Side-chain swaps in a minibinder against a DUF3168 domain

The target is a DUF3168 domain-containing protein from an Omnitrophica bacterium: MSDSSDVDAAVVTKLSGDATLMALMTDGVFMDISASGETKFVIVSQMAHEDDYVFDGRVWETFTYLIKAVDRSTSGATVKTAAARIDTLLQDVALTITGYGHLLTRRTERVRYTEVDSVDQDIRWQHRGGMYQVVVAPTS

The starting binder is a helical protein of 93 residues: SDLEEFKELKKKFKELVEEDDDDAEEVFAELAELAQKSKDKEVREMFVELVEELAKYNNRFMLILLEFAKEYKDEVFAKAILAYAKERAKLNQ

Folding the sequences together gives this model.
Amino acid sequence: MSDSSDVDAAVVTKLSGDATLMALMTDGVFMDISASGETKFVIVSQMAHEDDYVFDGRVWETFTYLIKAVDRSTSGATVKTAAARIDTLLQDVALTITGYGHLLTRRTERVRYTEVDSVDQDIRWQHRGGMYQVVVAPTS
Amino acid sequence: SDLEEFKELKKKFKELVEEDDDDAEEVFAELAELAQKSKDKEVREMFVELVEELAKYNNRFMLILLEFAKEYKDEVFAKAILAYAKERAKLNQ
Repeated sequence: MSDSSDVDAAVVTKLSGDATLMALMTDGVFMDISASGETKFVIVSQMAHEDDYVFDGRVWETFTYLIKAVDRSTSGATVKTAAARIDTLLQDVALTITGYGHLLTRRTERVRYTEVDSVDQDIRWQHRGGMYQVVVAPTS
Repeated sequence: SDLEEFKELKKKFKELVEEDDDDAEEVFAELAELAQKSKDKEVREMFVELVEELAKYNNRFMLILLEFAKEYKDEVFAKAILAYAKERAKLNQ
């Protein structure tokens, strides 16, 4: 859906522009999928996009993102710190979004799990983050 | 009158916000309820202006506003949300 790309961009820009987060997640921020070889990164996935209407016109849009730090490690320490930083960067923080006025961003759920590598069962992937609602209204 | 009630609630609301009082959210909900119930155009316009003014400071009351907009589907909330969004977009310039 091309109409959501500006919101995706604002989220990615907010996270990837933070030096503290990038020092923890040295491989960067990716939409949906990382490239081969990355071991410390943030995934941003748009899980839902809703339009809300009053009368016969669209008024605001709600985007739900899964945002998680991912680290190849048997320890969850790095993703714990990275997830806390992600929350600081997004929870109740204004975003600059082309074509929209930002109304709010809030975490609605915490997400945490360990993944066993599909090829090497001694390898662990730590995942930690949350589900975030980004609510916006078109300005024109 | 609805107008007098609204003005009294607005004054109370602003005092609570200034004091960083947790009751401010409850009074905001009362203002929104009165705005959607009232036939007085001035009351409804004052609510929109209040929400527009809040855009200059924070989004503390936005979740409440969105809940009212979703429940009641009243034009007053659409206007308030759009006024808020336009002000936020200006501040982000």

The site lies on the target's strands and neighbouring loops. Binder helices 4 and 5 cover a largely hydrophobic surface formed by the target's Val54, Phe55, Val59, Trp60, Gly101, Leu103 and Leu104, with Thr96 and Arg106 also within reach. All structures and binding outcomes here are computational estimates, and none has been measured. Each design is compared with the working design, the best so far, and every swap is in the binder.

1. Problem: What happens when Leu66, in helix 4, goes to Arg? Solution: The design is far less likely to bind, by the model. Leu66 packs against the target's Trp60, whereas the Arg version has no reliable placement on the target. The likely cause is that a long, charged side chain replaces a hydrophobic one where it is hard to keep a charge solvated. Leu66 stays.

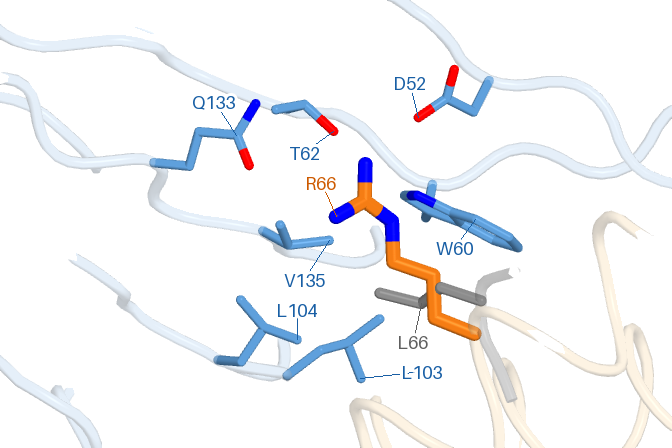
Leu66 to Arg near the target's Trp60, Leu103 and Val135, with the old side chain gray, the new one orange and target residues blue. Throughout, dashed lines are the polar contacts of just the one model drawn; a bond that most other predictions lack is treated as absent in the text.

2. Problem: How does helix 5 respond to Ala85 to Pro together with Ala89 to Ser? Solution: The predicted loss is large. Ala85 sits against the target's Gly101 and Ala89 grazes its Tyr100, Gly101 and Thr139, but after the swaps the model cannot settle on a complex. Proline lacks the backbone NH that a helix needs, which makes it the stronger suspect, though the swaps are not separated. Both alanines remain.

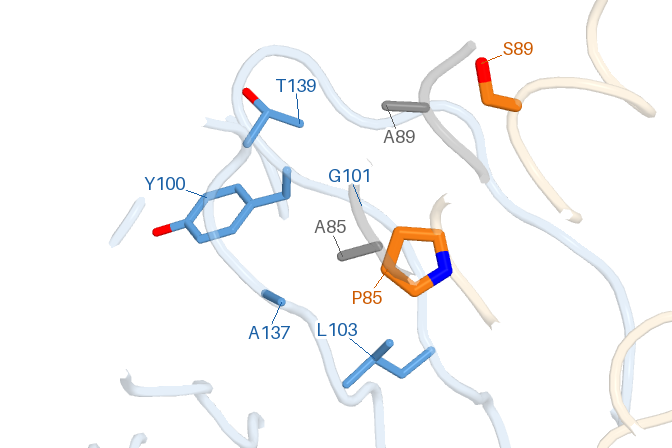
Ala85 to Pro and Ala89 to Ser beside the target's Tyr100, Gly101, Ala137 and Thr139.

3. Problem: What does Ala89 to Met do alone? Solution: It is expected to reduce affinity. Met packs against the target's Tyr100, Gly101 and Thr139, which Ala only brushes, but further back along the helix the binder's Ala78 and Ile81 lose the target's Val59. The larger side chain may lever the helix away, so that a local gain costs packing elsewhere. The swap is dropped.

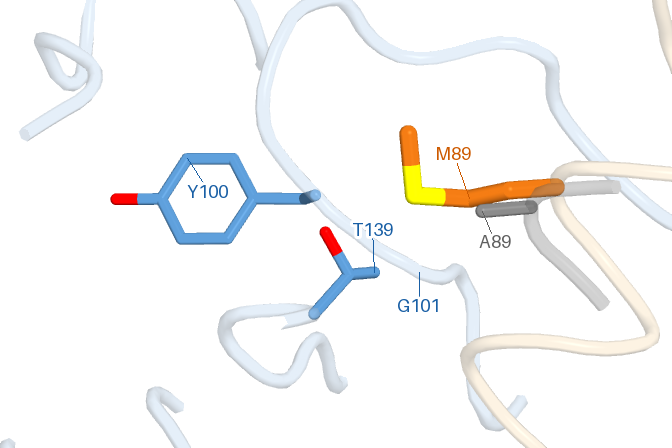
Ala89 to Met with the target's Tyr100, Gly101 and Thr139.

4. Problem: What follows from Asn58 to Thr, in the loop before helix 4? Solution: This swap is computed to be favorable. Neither Asn nor Thr keeps a steady contact with the target, so the contacts do not explain the result. A branched side chain might influence the loop's shape, but that is conjecture. Thr58 enters the working design.

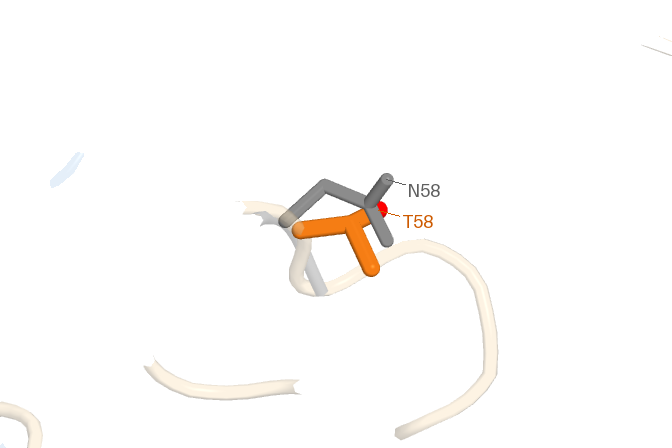
Asn58 to Thr, with no target residue close enough to be drawn.

5. Problem: What comes of pairing Leu82 to Gln with Lys86 to Asn in helix 5? Solution: The pair gives a predicted gain. Leu82 only skims the target's Val59, Ala137 and Pro138, while Gln82 hydrogen-bonds to the backbone of Pro138. Lys86 rests on the target's Thr139, while Asn86 hydrogen-bonds to the backbone and side chain of its Ser140. The binder's Asn59 also picks up packing on the target's Leu104. Neutral amides can both donate and accept hydrogen bonds, which plausibly suits the exposed polar groups at this end of the target chain. Neither swap can be credited alone, and both are carried forward.

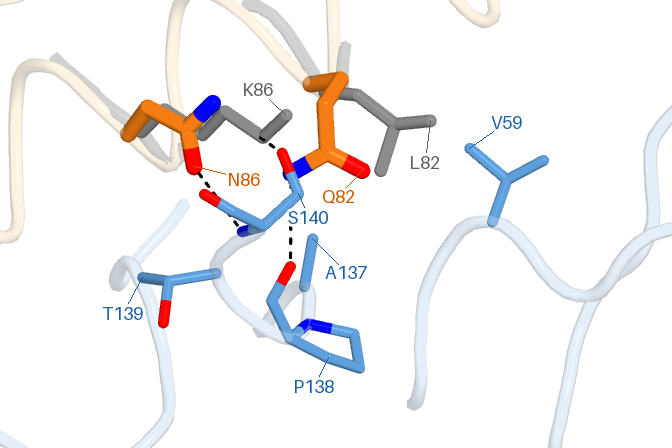
Leu82 to Gln and Lys86 to Asn beside the target's Pro138, Thr139 and Ser140.

6. Problem: Does reversing a charge, Asp74 to Lys in the loop before helix 5, matter? Solution: Predicted binding is about the same. Either side chain makes only glancing contact with the target's Val54 and Phe55. The binder's Lys73 gains a backbone-to-backbone hydrogen bond with the target's Phe55, while binder Asn59 and Ile81 lose their packing on target Leu104 and Leu103, respectively. Position 74 seems too peripheral for its charge to count for much, and Asp74 stays.

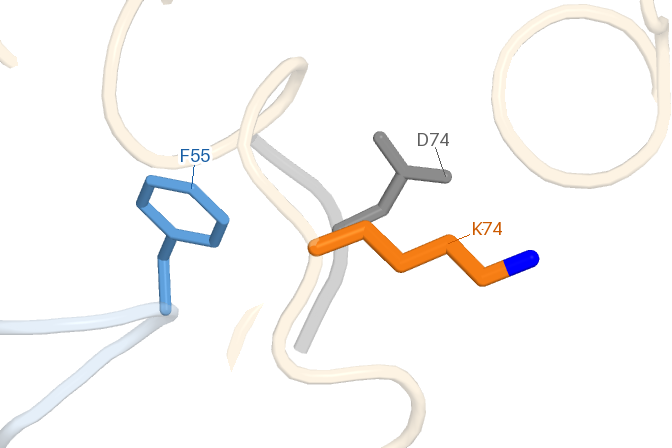
Asp74 to Lys near the target's Phe55.

7. Problem: How do Leu63 to Ser in helix 4, and Gln82 to Glu and Ala89 to Gly in helix 5, fare together? Solution: The design is less likely to bind, by the model. Leu63 packs on the target's Arg106, which the short Ser hardly reaches. Glu82 loses the bond to the target's Pro138 backbone, as expected of a carboxylate that cannot donate to a carbonyl. Gly89 remains a marginal contact and is a poor helix former. The binder's Arg88 gains packing on the target's Gly101, and its Asn92 loses a backbone hydrogen bond to the target's Thr96. Any of the swaps could contribute, and none is kept.

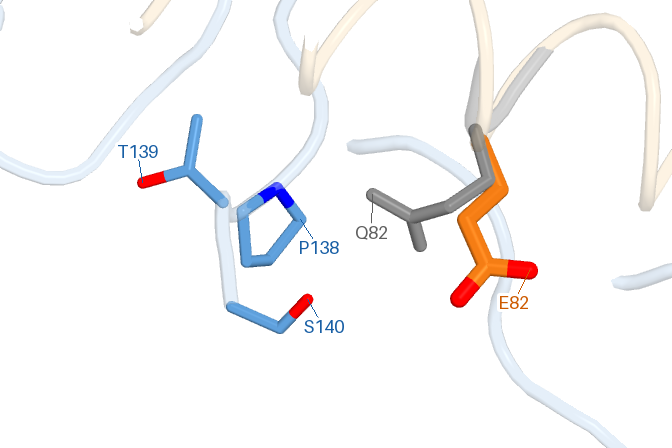
Gln82 to Glu with the target's Pro138, Thr139 and Ser140.

8. Problem: What is the effect of Tyr84 to Met in helix 5? Solution: The swap is computed to be unfavorable. Met still packs on the target's Leu103, but the binder's Ile81 no longer does. New contacts appear from binder Leu66 to target Val135, binder Gln82 to target Ser140, and binder Arg88 to the target's Leu103 backbone, yet they do not make up the difference. A flat, rigid ring may organize the packing around Leu103 better than a flexible chain. Tyr84 is retained.

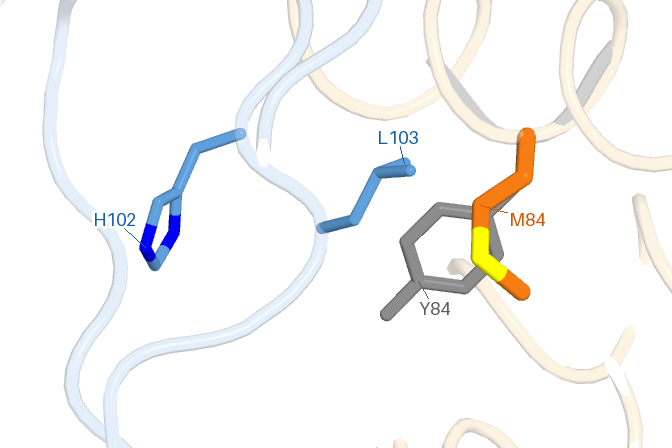
Tyr84 to Met beside the target's His102 and Leu103.

9. Problem: What about Lys14 to Tyr, in helix 1? Solution: The model sees essentially no change in affinity. Neither residue has a lasting contact with the target. The backbone hydrogen bond from the binder's Asn92 to the target's Thr96 disappears here too, which suggests that losing it need not be costly. The working design keeps Lys14.

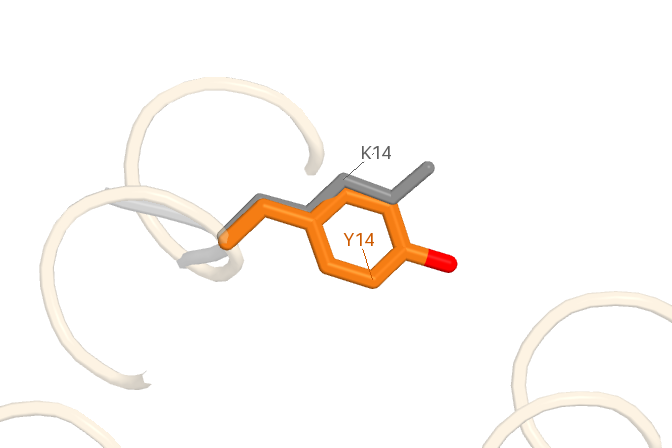
Lys14 to Tyr, with no target residue within drawing range.

10. Problem: Where do Tyr57 to Arg in helix 3, Asn59 to Ser in the following loop, and Lys90 to Glu in helix 5 lead? Solution: The predicted outcome is roughly even. Positions 57 and 90 stay clear of the target. Asn59 packs on the target's Asp92 and Leu104, while Ser59 keeps Leu104 and hydrogen-bonds to Asp92 through its backbone and its hydroxyl. Binder Gln82 and Arg88 gain packing on target Ser140 and Ala94. However, the binder's Lys73 loses a hydrogen bond to the target's Tyr53 backbone, and its Glu75 leaves the target's Phe55. Gains and losses may cancel, and the set is not adopted.

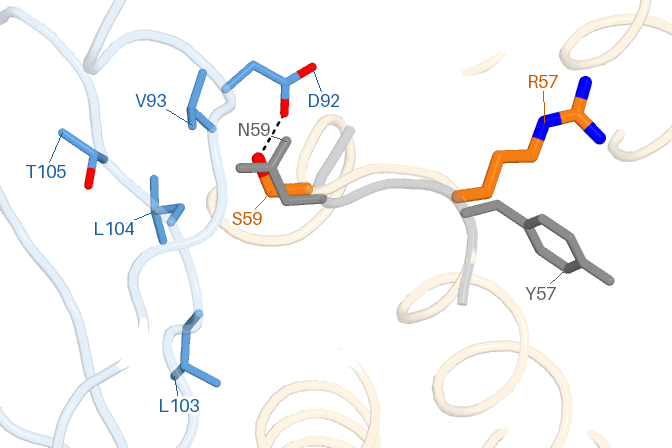
Asn59 to Ser and Tyr57 to Arg, shown with the target's Asp92, Leu103 and Leu104.

11. Problem: How does Ala89 to Glu compare with the working design? Solution: It is a predicted loss. Glu packs on the target's Thr139 and hydrogen-bonds to it, while the binder's Asn92 loses its backbone bond to the target's Thr96. Design 9 sheds that bond without harm, so it is a weak explanation. As with Met, a longer side chain makes more contact here and fares worse, which hints at limited room. Ala89 stays.

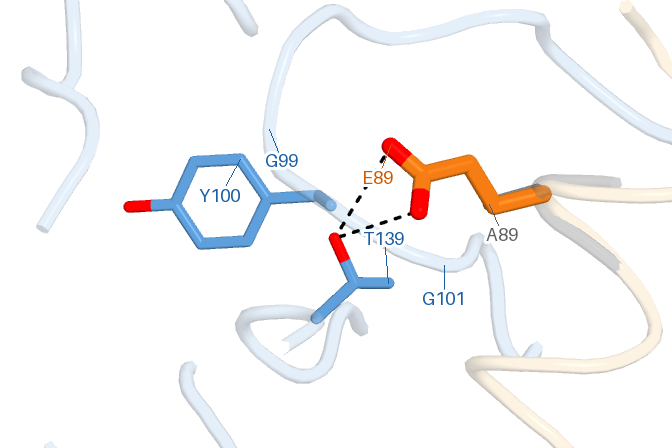
Ala89 to Glu near the target's Tyr100, Gly101 and Thr139.

12. Problem: What results from Met62 to Leu and Lys70 to Ala in helix 4, with Ala85 to Asp in helix 5? Solution: The combination is expected to reduce affinity sharply, and no dependable complex emerges. In the working design, Met62 packs on the target's Leu103 and Leu104, Lys70 forms a salt bridge with its Asp52 and lies against its Trp60, and Ala85 fits against its Gly101 and Ala137. Ala70 cannot make that salt bridge, Asp85 would put a charge into a close nonpolar contact, and branched Leu62 may fit differently from Met. The blame cannot be divided, and all are discarded.

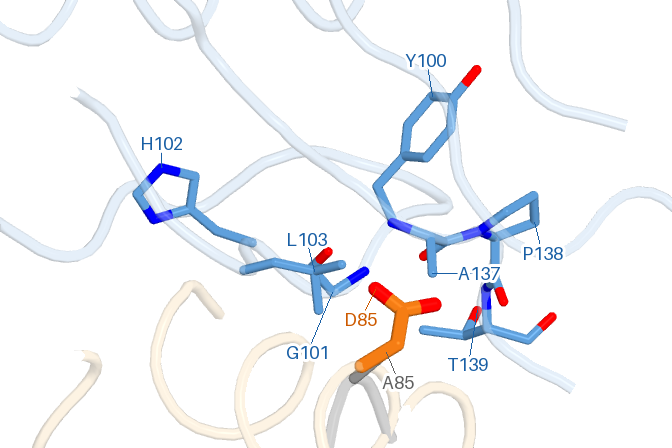
Ala85 to Asp, overlaid on the earlier design's pose, with the target's Gly101, Leu103 and Ala137.

13. Problem: What happens with Asn59 to Thr and Gln82 to Arg? Solution: By the model, binding becomes less likely. Thr59 keeps the target's Leu104 but lets go of its Asp92. Arg82 exchanges the hydrogen bond to the target's Pro138 backbone for a salt bridge with its Asp56. The binder's Arg88 gains packing on target Ala94 and His102, but binder Lys73, Ala78 and Asn92 lose their contacts with target Tyr53, Val54 and Thr96, respectively. Reaching for a new partner may shift helix 5, although Thr59 could equally be responsible. Neither swap is retained.

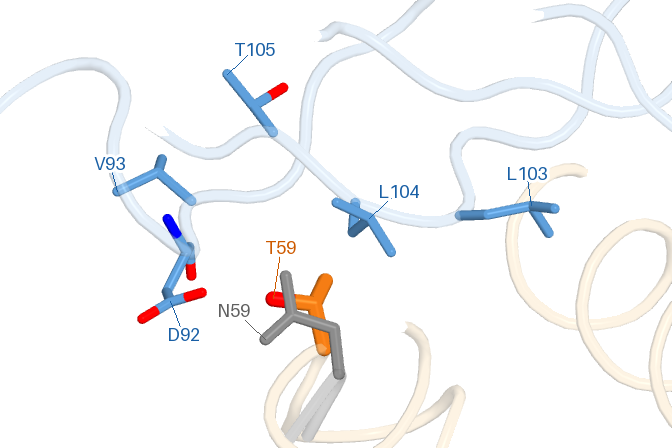
Asn59 to Thr beside the target's Asp92, Leu103 and Leu104.

14. Problem: How does Asn59 to Ser fare alongside Tyr84 to Phe and Glu87 to Lys in helix 5? Solution: This set is expected to enhance affinity. Ser59 again hydrogen-bonds to the target's Asp92 and packs on its Leu104. Phe84 keeps an aromatic ring on the target's Leu103 without the hydroxyl, and position 87 has no steady contact either way. Binder Gln82 and Arg88 gain packing on target Ser140 and Ala94, and binder Asn92 bonds to the target's Leu95 backbone. The binder's Lys73 loses its bond to the target's Tyr53, but unlike in design 10, its Glu75 stays on the target's Phe55. Since Ser59 also appears in that neutral design, the credit belongs to the combination. All of these swaps join the working design.

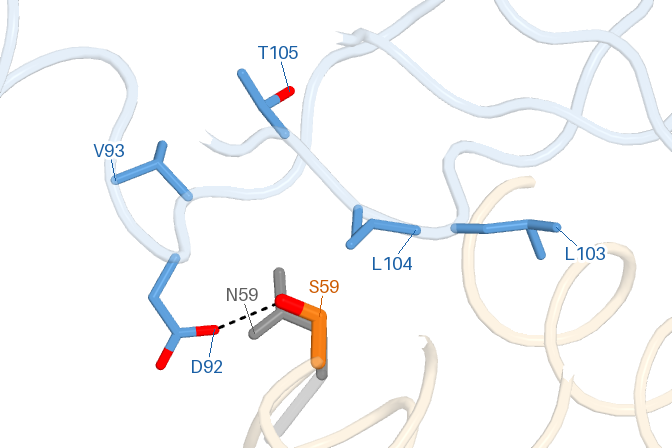
Asn59 to Ser with the target's Asp92, Val93 and Leu104.

15. Problem: What does Lys70 to Arg change? Solution: Computed affinity is little altered. Arg makes the same salt bridge with the target's Asp52 and the same packing on its Trp60. Both side chains offer a positive tip on a long stem, which appears to be what this spot accepts. Lys70 remains.

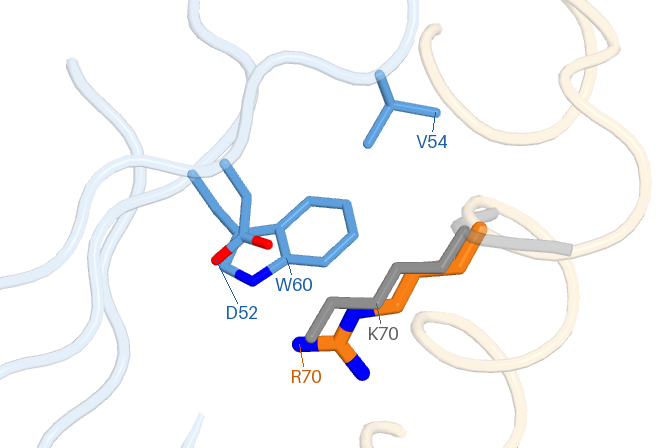
Lys70 to Arg with the target's Asp52, Val54 and Trp60.

16. Problem: How does helix 5 take Ala78 to Arg, Ile81 to Lys and Ala89 to Val? Solution: The set is computed to be strongly unfavorable, leaving no trustworthy binding arrangement. Ala78 normally packs on the target's Val54 and Val59, and Ile81 on its Val59, Trp60 and Leu103. Long, charged side chains probably cannot be accommodated in this hydrophobic patch, and Val adds bulk at 89, where Met and Glu fare poorly. The individual effects are unknown, and the working design stands.

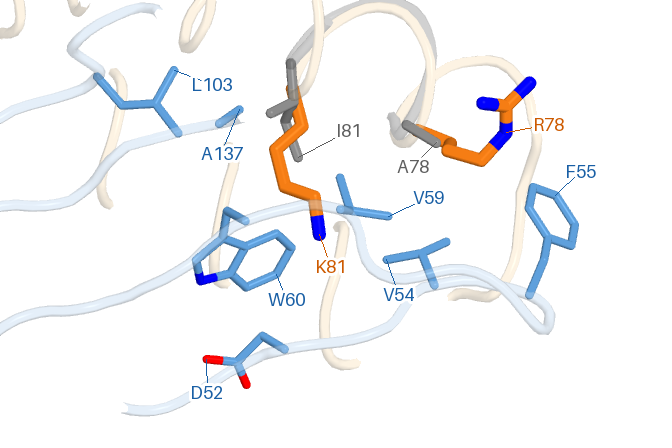
Ile81 to Lys and Ala78 to Arg, overlaid on the earlier design's pose, with the target's Val54, Val59, Trp60 and Leu103.

The best design overall is design 14, which carries Asn58 to Thr, Asn59 to Ser, Leu82 to Gln, Tyr84 to Phe, Lys86 to Asn and Glu87 to Lys. The model is confident of its interface and rates it far more likely to bind than the starting binder.

Its sequence is: SDLEEFKELKKKFKELVEEDDDDAEEVFAELAELAQKSKDKEVREMFVELVEELAKYTSRFMLILLEFAKEYKDEVFAKAIQAFANKRAKLNQ

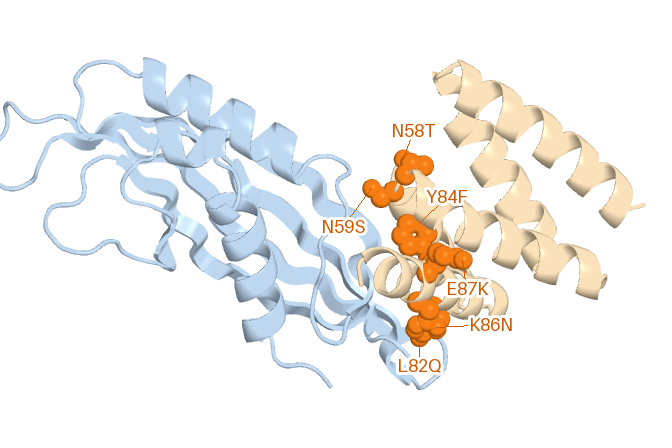
The whole final complex, with the target pale blue, the binder pale orange and the side chains that differ from the start as orange spheres.

What, then, does this target want? The predictions favor a hydrophobic centre, with binder Met62, Leu66, Ala69 and Ile81 covering the target's Val59, Trp60, Leu103 and Leu104, and Leu63 against its Arg106. They favor an aromatic ring at binder position 84 on the target's Leu103, and small alanines at 78, 85 and 89, where helix 5 runs close to the target.

Around that centre, they favor matched polar groups: Lys or Arg at binder position 70 for the target's Asp52, and neutral amides at 82 and 86 for its Pro138 and Ser140. Ser59 pairs with the target's Asp92, though its predicted benefit is seen only in combination, and Thr58 is favored for reasons the contacts do not reveal.

The predictions argue against Arg at binder position 66, Met at 84 and long side chains at 89. With less certainty, because these swaps come in groups, they also argue against charges at 78, 81, 82 or 85 and proline within helix 5. An added hydrogen bond or salt bridge is no assurance of a predicted gain, so each should be judged by what happens to the rest of the interface.